Variants of a nanobody against an Anaerobacillus phosphoesterase

Target, a phosphoesterase from Anaerobacillus (possibly one domain of it): MKVLIISDSHGLQEELFQVFQRHEQEVEIIIHCGDSELPKRSFSAYENLLIVKGNCDYDPEFKDEIQTTISGLNIFLVHGHMHNVKTSAVRLSYQAEELGANLVCFGHTHVAVTFQENGVLYVNPGSFRMPRKRFERSYAIVEYEGKTATVMYYDHLGNEISDLKSSFILV

Starting nanobody, the binder, numbered sequentially from its first residue: QVQLQESGGGLVQAGGSLRLSCAASGNTDSIDIMGWYRQAPGKEREFVAGIYESDTHYADSVKGRFTISRDNAKNTVYLQMNSLKPEDTAVYYCAAKDEDDYKLYWGQGTQVTVSS

Backbone model:
């Protein structure tokens, strides 16, 4: 099964929806980690979308965090601005452990990064509009099969960013 | 404003090497990443290499052959291009991104031509 993860799109609408449409037949769910800066109603056509509130979002109908289970994968979705993720992943890891999460999707830093700690996979897709530390405007797709998660990154045009690719065993 | 000036392009035989330089001037304090793009005739401009502090990354087509480095004292980035192929022929553009205004700055470009 595949999960699309995108974040920090900061007002982009048509380009964001182009990414959704590019992969909608491929992925089981789309995850937006916040700072869309669009009203929630802008996403009403997307039934398989989970989206959280970031620090730049104004619509009160967005939730601050989401927990879900998809094909046995326990997913925790948060923007990260209330977890001090610009400084460290410590607060986020405590909450992930408490919730029994396998996959944590977060944003806020605008830095595309994947890492694993204590059996939990952490994925930041970077910023779709304002990337940091790299030129690429990016998103990620996680493929989960068996107990292996493979994380692939793509630029805004759908070209693979192969040096960010990684694979992990989830227990 | 940031100004970028490339140098070091030229004509080289396949298998040869070139070293490109890009000097940055102006308001460079908020520059996030610097790097190189290239544009072959009739194609879109494509990413080649980038450097943020000591972290480097490369397009697949150049990995293992090209090396990016930075001299912060001179505000200069370098692209060492080894094992050049005819398909590396392009105009090479220096790029810098400002973290405060999200703007990409471009140099004028330097031609690299690799003969077979």
């Amino acid at each position: 099964m595949k999960v699309l993860i995108i974040s920090d799109s900061h007002g982009l609408q048509e380009e964001l929806f182009q990414v959704f449409q590019r992969h909608e037949q491929e992925v089981e769910i789309i995850i937006h980690c916040g700072d869309s800066e669009l009203p929630k109603r802008s996403f009403s056509a997307y039934e398989n979308l989970l989206i959280v509130k970031g620090n730049c979002d104004y619509d009160p109908e967005f939730k601050d965090e989401i927990q879900t289970t998809i094909s046995g994968l326990n997913i925790f979705l948060v923007h990260g601005h209330m977890h001090n993720v610009k400084t460290s992943a410590v607060r986020l890891s405590y909450q992930a452990e408490e919730l029994g999460a396998n996959l944590v999707c977060f944003g806020h830093t605008h830095v595309a990064v994947t890492f694993q700690e204590n059996g939990v996979l952490y994925v930041n897709p970077g910023s779709f509009r304002m990337p940091r530390k790299r030129f690429e405007r990016s998103y990620a797709i996680v493929e989960y099969e068996g107990k292996t998660a493979t994380v692939m990154y793509y630029d805004h045009l759908g070209n693979e960013i192969s040096d960010l690719k990684s694979s992990f065993i989830l227990v | 404003q940031v100004q970028l000036q490339e140098s070091g392009g030229g004509l080289v035989q396949a298998g040869g090497s070139l070293r490109l330089s890009c000097a940055a001037s102006g308001n460079t304090d908020s520059i996030d990443i610097m790097g190189w793009y290239r544009q072959a005739p009739g194609k879109e401009r494509e990413f080649v290499a980038g450097i943020y502090e000591s972290d480097t990354h490369y397009a697949d087509s150049v990995k293992g052959r090209f090396t990016i480095s930075r001299d912060n004292a001179k505000n200069t980035v370098y692209l060492q291009m080894n094992s050049l192929k005819p398909e590396d022929t392009a105009v090479y553009y220096c790029a810098a991104k400002d973290e405060d205004d999200y703007k990409l700055y471009w140099g004028q470009g330097t031609q690299v031509t690799v003969s077979s």

The structures and the binding outcomes described here are all computed; none has been measured.

1. The first variant carries a single substitution in CDR1, Ile33Leu. It is predicted to bind better than the starting design, and it becomes the current lead. Both the old and the new side chain pack on the target's Lys133, Arg134 and Phe135, so the substitution keeps the same greasy contact in a slightly different shape. Elsewhere, the binder's Glu99, in CDR3, keeps its salt bridge with the target's Arg132 and now also packs on it and hydrogen-bonds to it through its own backbone. Lys97 gives up its packing on Phe135. Leucine and isoleucine are equally large and equally apolar, so the gain probably comes from a better fit rather than from new chemistry.

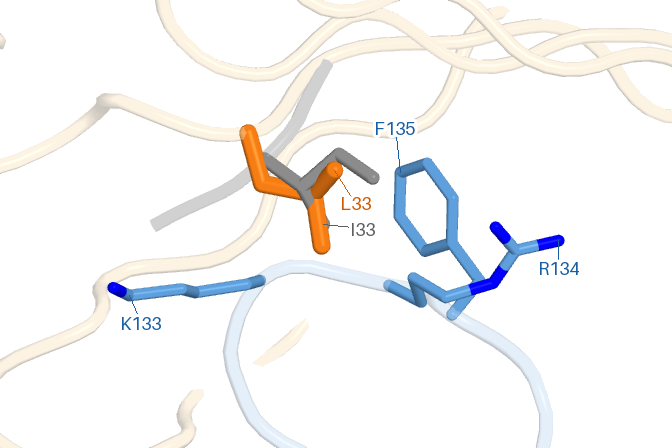
Ile33Leu with target residues Lys133, Arg134 and Phe135; the old side chain is gray, the new one orange and the target's residues blue. Dashes in these pictures mark polar contacts in a single prediction; some don't hold up in repeat predictions, and the text doesn't count them.

2. Ala95Phe, in CDR3, is tried next. By the model, this variant is far less likely to bind, and the current lead stays. In the lead, Ala95 is a small side chain resting against the target's Phe135. With phenylalanine there, the prediction no longer settles on a trustworthy placement of the binder, so there are no new contacts to read. An aromatic ring is much larger than a methyl group, and the likeliest reason is that the space beside Phe135 cannot take it.

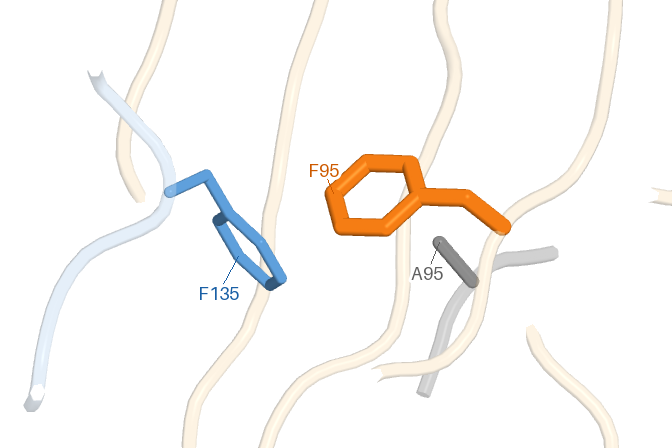
Ala95Phe beside the target's Phe135.

3. This variant combines Thr56Lys, in CDR2, with Asp98Asn + Glu99Asp, both in CDR3. It is predicted to bind better, and all three substitutions are carried forward. Positions 56 and 98 have no steady contact with the target before or after. Position 99 does: Glu99 packs on Arg132, forms a salt bridge with it, bonds to it through its own backbone, and reaches the backbone of Lys133 with its side chain. The shorter Asp99 keeps all of this except the salt bridge. Aspartate has the same negative charge as glutamate, which still suits this positively charged stretch of the target. The contacts don't show where the gain comes from, and the three changes cannot be separated.

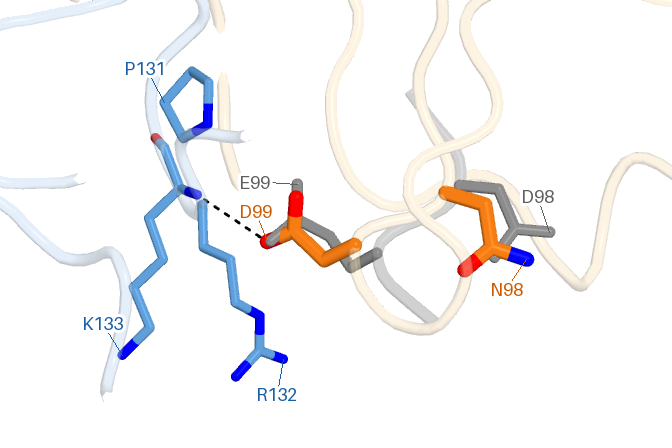
Glu99Asp and Asp98Asn near target residues Pro131, Arg132 and Lys133.

4. Leu33Phe + Tyr102Phe changes one residue in CDR1 and one in CDR3. The variant is predicted to bind far worse, so neither substitution is kept. In the current lead, Leu33 packs on Lys133, Arg134 and Phe135, while Tyr102 packs on His110, Met130 and Arg132 and hydrogen-bonds to His110. The model finds no reliable pose for the variant. Phenylalanine at 102 lacks the hydroxyl group of tyrosine and so cannot make that hydrogen bond, which may be part of the problem. The bulkier ring at 33 may matter as much; the pair doesn't say which.

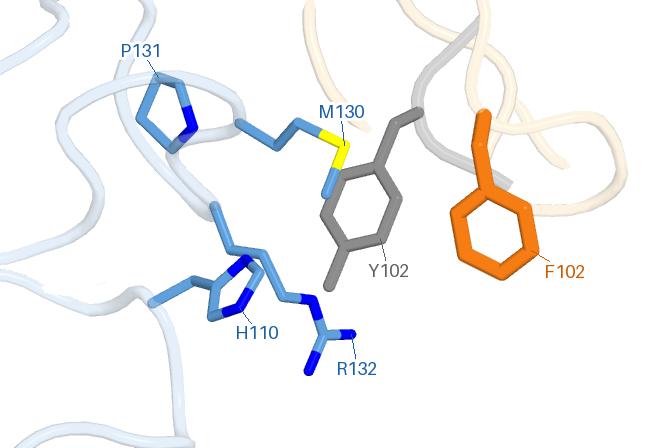
Tyr102Phe, laid onto the earlier design's pose, with target residues His110, Met130, Pro131 and Arg132.

5. Ala96Leu, again in CDR3, is less likely to bind, by the model, and the current lead stands. Position 96 only grazes the target's Phe135, and the larger leucine gains nothing more there. The visible losses are at the neighboring Asp99, which no longer packs on Arg132 or hydrogen-bonds to the backbone of Lys133. A plausible reading is that the added bulk disturbs the loop, costing contacts that a nearby residue was making.

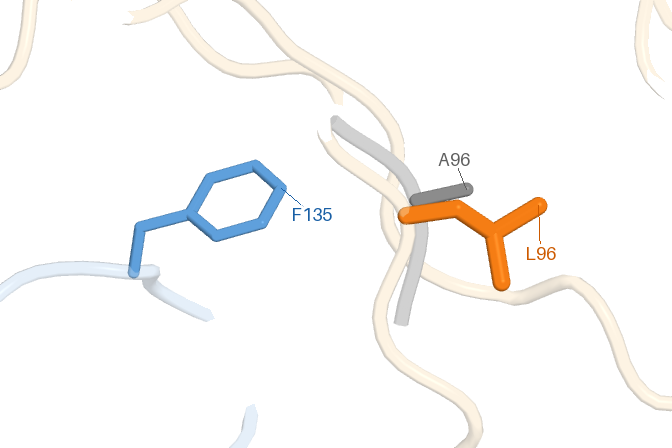
Ala96Leu near the target's Phe135.

6. The next substitution, Ala95Ile, returns to the CDR3 position beside Phe135. It is predicted to bind worse than the current lead, though the drop is smaller than with phenylalanine at the same place. Isoleucine still packs on Phe135, as alanine does, so the list of contacts looks unchanged. Since both larger side chains lose ground here, size is the probable issue: the spot is apolar but seems to have little room.

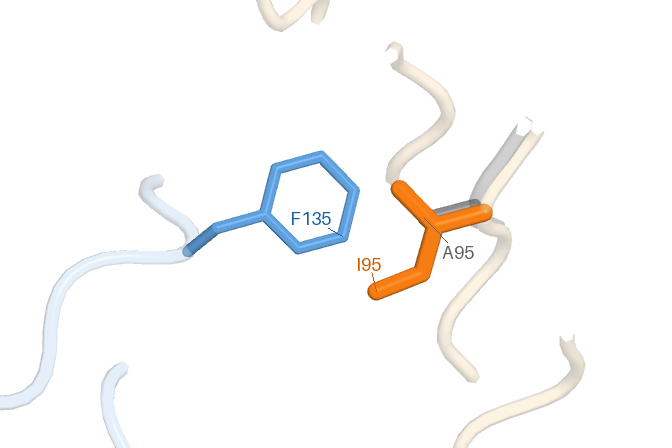
Ala95Ile beside the target's Phe135.

7. Here Leu33Arg, in CDR1, is combined with Asp99Glu + Tyr102His, in CDR3. The model rates this variant far less likely to bind, and the current lead is unchanged. The binder shifts on the target, and none of the three new side chains makes a steady contact. Gone are the packing of Leu33, the bonds of Asp99 to Arg132 and Lys133, and the contacts of Tyr102 with His110, Met130 and Arg132. Lys97 also loses its hydrogen bond to the backbone of Pro131. Placing a positive arginine where leucine met Lys133 and Arg134 invites charge repulsion, which may contribute, but the blame cannot be divided among the three.

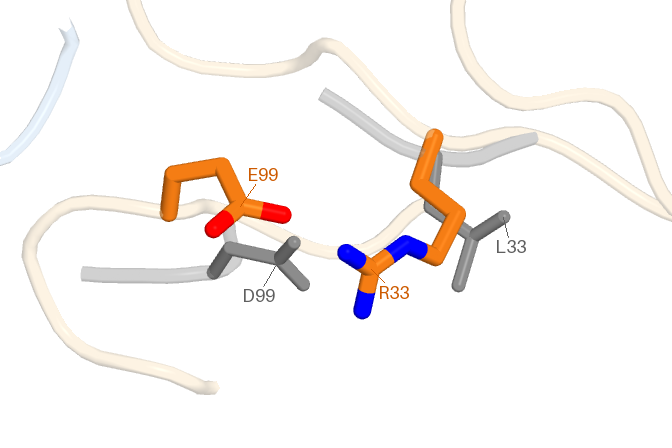
Leu33Arg and Asp99Glu, with the old binder laid onto the new pose; no target residue is close enough to be drawn.

8. Asp100Ser + Asp101Ile replaces two neighboring acids in CDR3. The variant is predicted to bind better, and both substitutions join the current lead. That is surprising from the contacts alone, because Asp100 had a salt bridge with the target's Arg132 and Ser100 touches nothing steadily. Position 101 has no steady contact in either version. One gain appears nearby: Lys97 now also hydrogen-bonds to the backbone of Arg134. This may help, but the contacts do not fully account for the result.

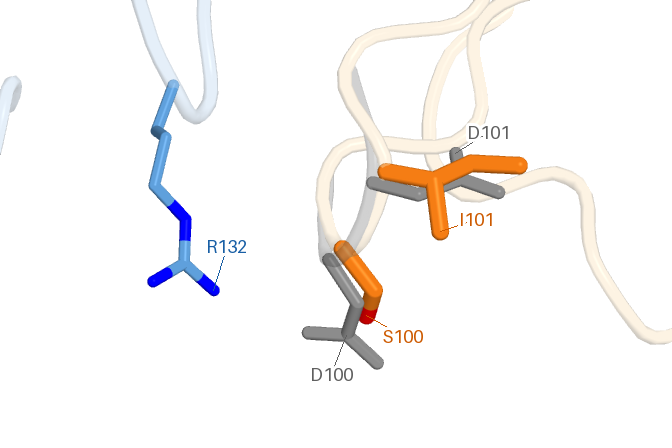
Asp100Ser and Asp101Ile near the target's Arg132.

9. Leu33Tyr + His57Glu + Tyr102Trp touches CDR1, CDR2 and CDR3 at once. It is predicted to bind far worse, and the current lead stays in place. In that lead, His57 packs on and hydrogen-bonds to Arg134, Leu33 covers Lys133, Arg134 and Phe135, and Tyr102 holds His110, Met130 and Arg132. No dependable pose emerges for the variant. Glutamate's charge could in principle suit Arg134, so charge alone gives no ready explanation; the larger aromatic side chains at 33 and 102 may fit poorly, but nothing here isolates them.

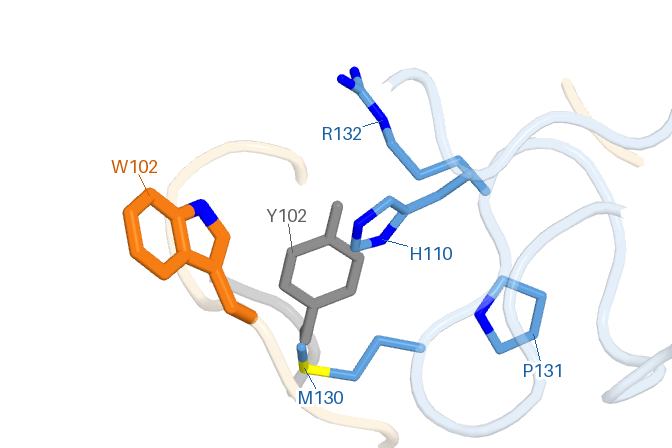
Tyr102Trp, laid onto the earlier design's pose, with target residues His110, Met130, Pro131 and Arg132.

10. The next variant is Gly35Leu + Tyr52Trp + Tyr102Glu, in CDR1, CDR2 and CDR3. By the model it is far less likely to bind, and nothing is carried forward. Gly35 lies lightly against Phe135, Tyr52 packs on Lys133, and Tyr102 makes its usual contacts with His110, Met130 and Arg132. Once more the model cannot place the binder with confidence. Glutamate at 102 gives up an aromatic ring that packs on Met130, a plausible cost, yet either of the other two changes could be responsible.

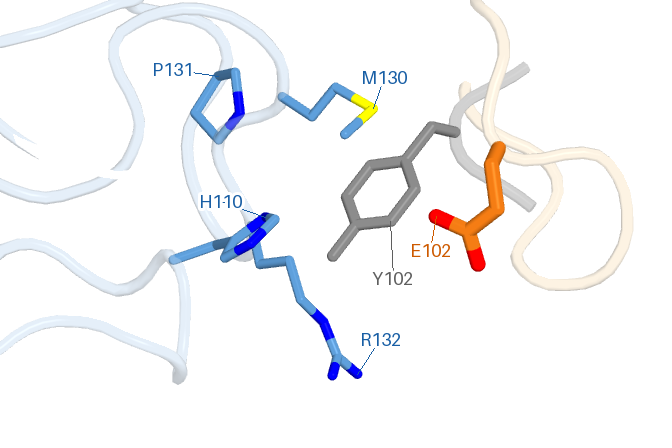
Tyr102Glu, laid onto the earlier design's pose, with target residues His110, Met130, Pro131 and Arg132.

11. Leu104Glu, at the far end of CDR3, is predicted to bind about as well as the current lead, which is therefore kept. Leu104 packs on the target's Phe135; the charged glutamate makes no steady contact, and Lys97 loses its hydrogen bond to the backbone of Arg134. Those losses would suggest a weaker design, but the prediction hardly moves. The contacts don't explain why. They do suggest that the leucine's packing matters less than it appears to.

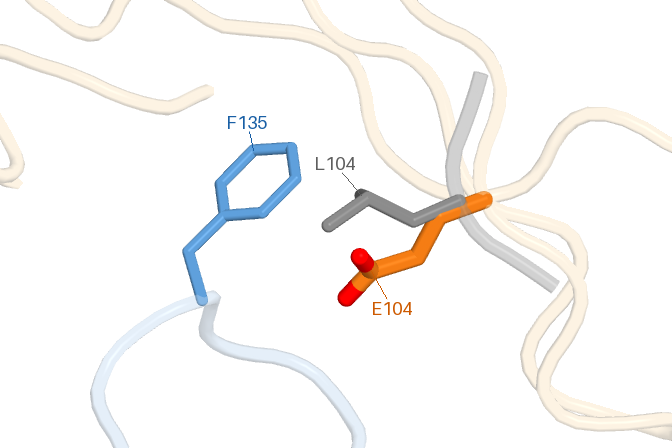
Leu104Glu near the target's Phe135.

12. In CDR2, Tyr58Val is more likely to bind, by the model, and becomes part of the current lead. Tyrosine and valine alike make only marginal contact with the target's Asp163, and no other contact changes. The interface therefore offers no clear reason for the improvement; all it shows is that the large aromatic ring was not needed here.

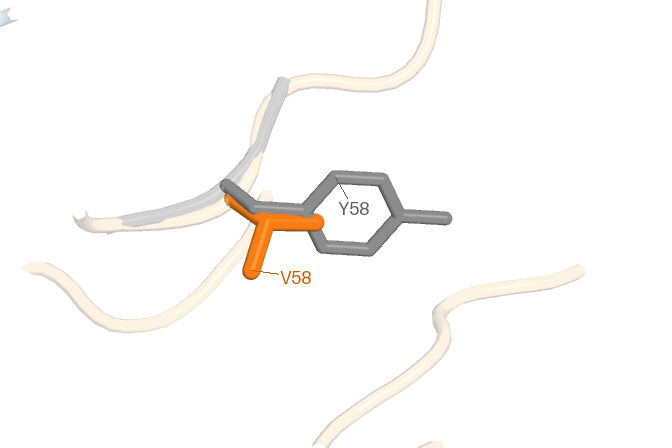
Tyr58Val; no target residue is close enough to be drawn.

13. His57Ile + Leu104Trp pairs a CDR2 change with one in CDR3. The variant is predicted to bind far worse, leaving the current lead as it was. The binder now sits elsewhere on the target: Trp104 packs on Thr87, Ser88 and Ala89, and Ile57 just reaches Thr87. Isoleucine cannot replace the hydrogen bond His57 made to Arg134, and tryptophan is much bulkier than leucine. Either could unsettle the original arrangement, and the pair does not tell them apart.

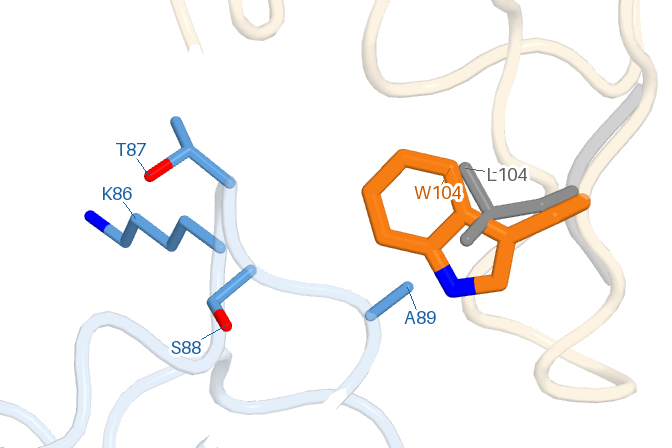
Leu104Trp, with the old binder laid onto the new pose, and target residues Lys86, Thr87, Ser88 and Ala89.

14. Gly50Asp + Tyr102Lys, in CDR2 and CDR3, is far less likely to bind, by the model, so the current lead remains. Asp50 does gain something, packing on Phe135 and hydrogen-bonding to its backbone, but it also brings a negative charge close to the target's Glu136. Lys102 keeps only the packing on Met130, losing His110 and Arg132. Elsewhere, Lys63 loses its hydrogen bond to Ser162 and its salt bridge with Asp163, and Lys97 its bond to the backbone of Arg134. Like charges may count against both substitutions, since Lys102 puts a positive group where tyrosine met Arg132, but their effects cannot be separated.

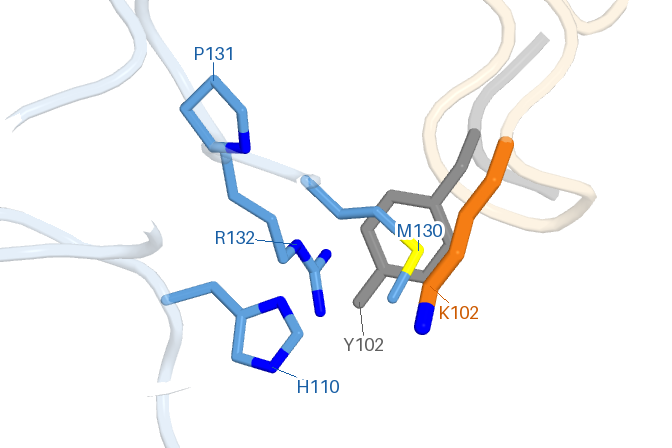
Tyr102Lys with target residues His110, Met130, Pro131 and Arg132.

15. Gly35Leu now appears alone, and it is predicted to bind far worse than the current lead. Gly35, in CDR1, only skims Phe135, yet with leucine there the model reaches no convincing pose. Glycine has no side chain, so the probable reason is lack of room for one. This substitution was also part of the earlier combination with Tyr52Trp and Tyr102Glu, and on this evidence it could have been enough to spoil that variant.

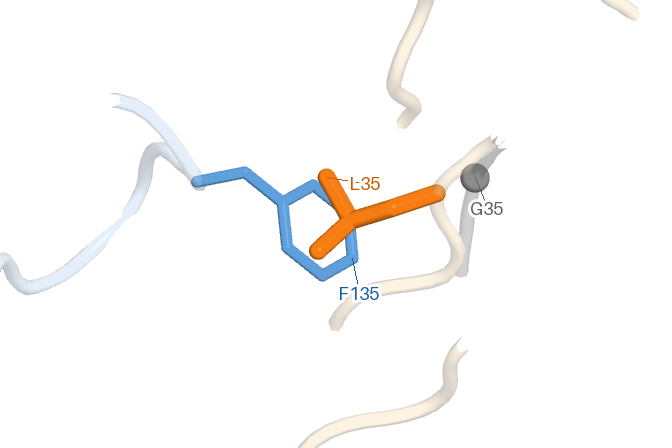
Gly35Leu, laid onto the earlier design's pose, with the target's Phe135.

16. Asp99Ser, in CDR3, is predicted to bind worse, and the current lead is retained. Asp99 packs on Arg132 and hydrogen-bonds to the backbone of Lys133. Ser99 loses both and bonds to Arg132 only through its own backbone, while Lys97 lets go of the backbone of Arg134. Serine is polar but uncharged, so the likely cost is a negative charge that suited this basic part of the target.

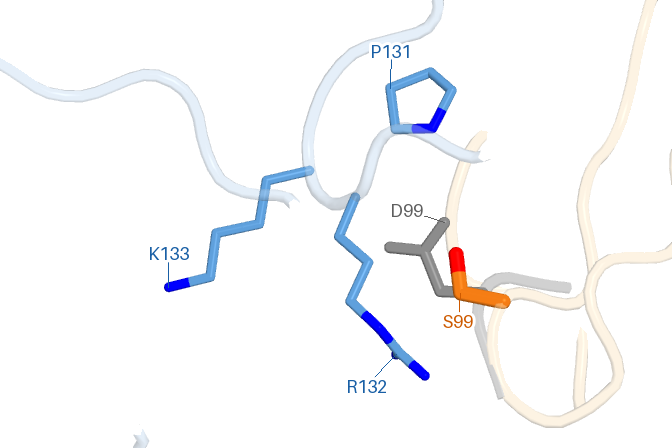
Asp99Ser with target residues Pro131, Arg132 and Lys133.

The overall best is thus the variant reached with Tyr58Val. It carries Ile33Leu, Thr56Lys, Tyr58Val, Asp98Asn, Glu99Asp, Asp100Ser and Asp101Ile, and is predicted to bind far better than the starting design.

Final nanobody: QVQLQESGGGLVQAGGSLRLSCAASGNTDSIDLMGWYRQAPGKEREFVAGIYESDKHVADSVKGRFTISRDNAKNTVYLQMNSLKPEDTAVYYCAAKNDSIYKLYWGQGTQVTVSS

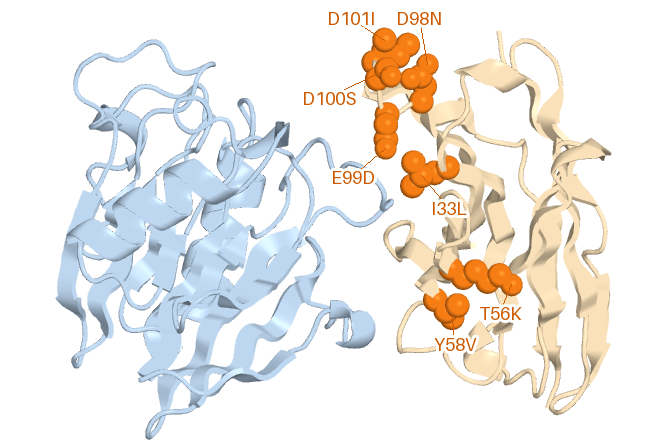
The whole final complex, with the target pale blue, the binder pale orange and the side chains that differ from the start as orange spheres.

What this target wants from a binder

The predictions favor a binder that closes around the target's Phe135 and its basic neighbors, Arg132, Lys133 and Arg134. Position 33 wants a medium-sized apolar side chain, and leucine does better than isoleucine; phenylalanine, tyrosine and arginine appear only in failed combinations. Positions 95 and 96 favor alanine, and position 35 favors glycine: bulk is costly at each, even where contact is slight.

Position 99 wants an acid, with aspartate a good choice, though its advantage over glutamate was never isolated. More acid is not automatically better, since the lead improved as Asp100 and Asp101 were replaced together. Tyrosine at 102, reaching His110, Met130 and Arg132, looks worth keeping: every replacement accompanied a large loss, though always alongside other changes. The same caution applies to His57, which meets Arg134.

Lys97 and Lys63 add polar bonds, the latter near Ser162 and Asp163, but neither was varied. Position 104 tolerates glutamate, while valine at 58 helps for reasons the contacts leave open. Above all, the predictions advise against filling the tight spots around Phe135, and against judging a residue only by how much it touches.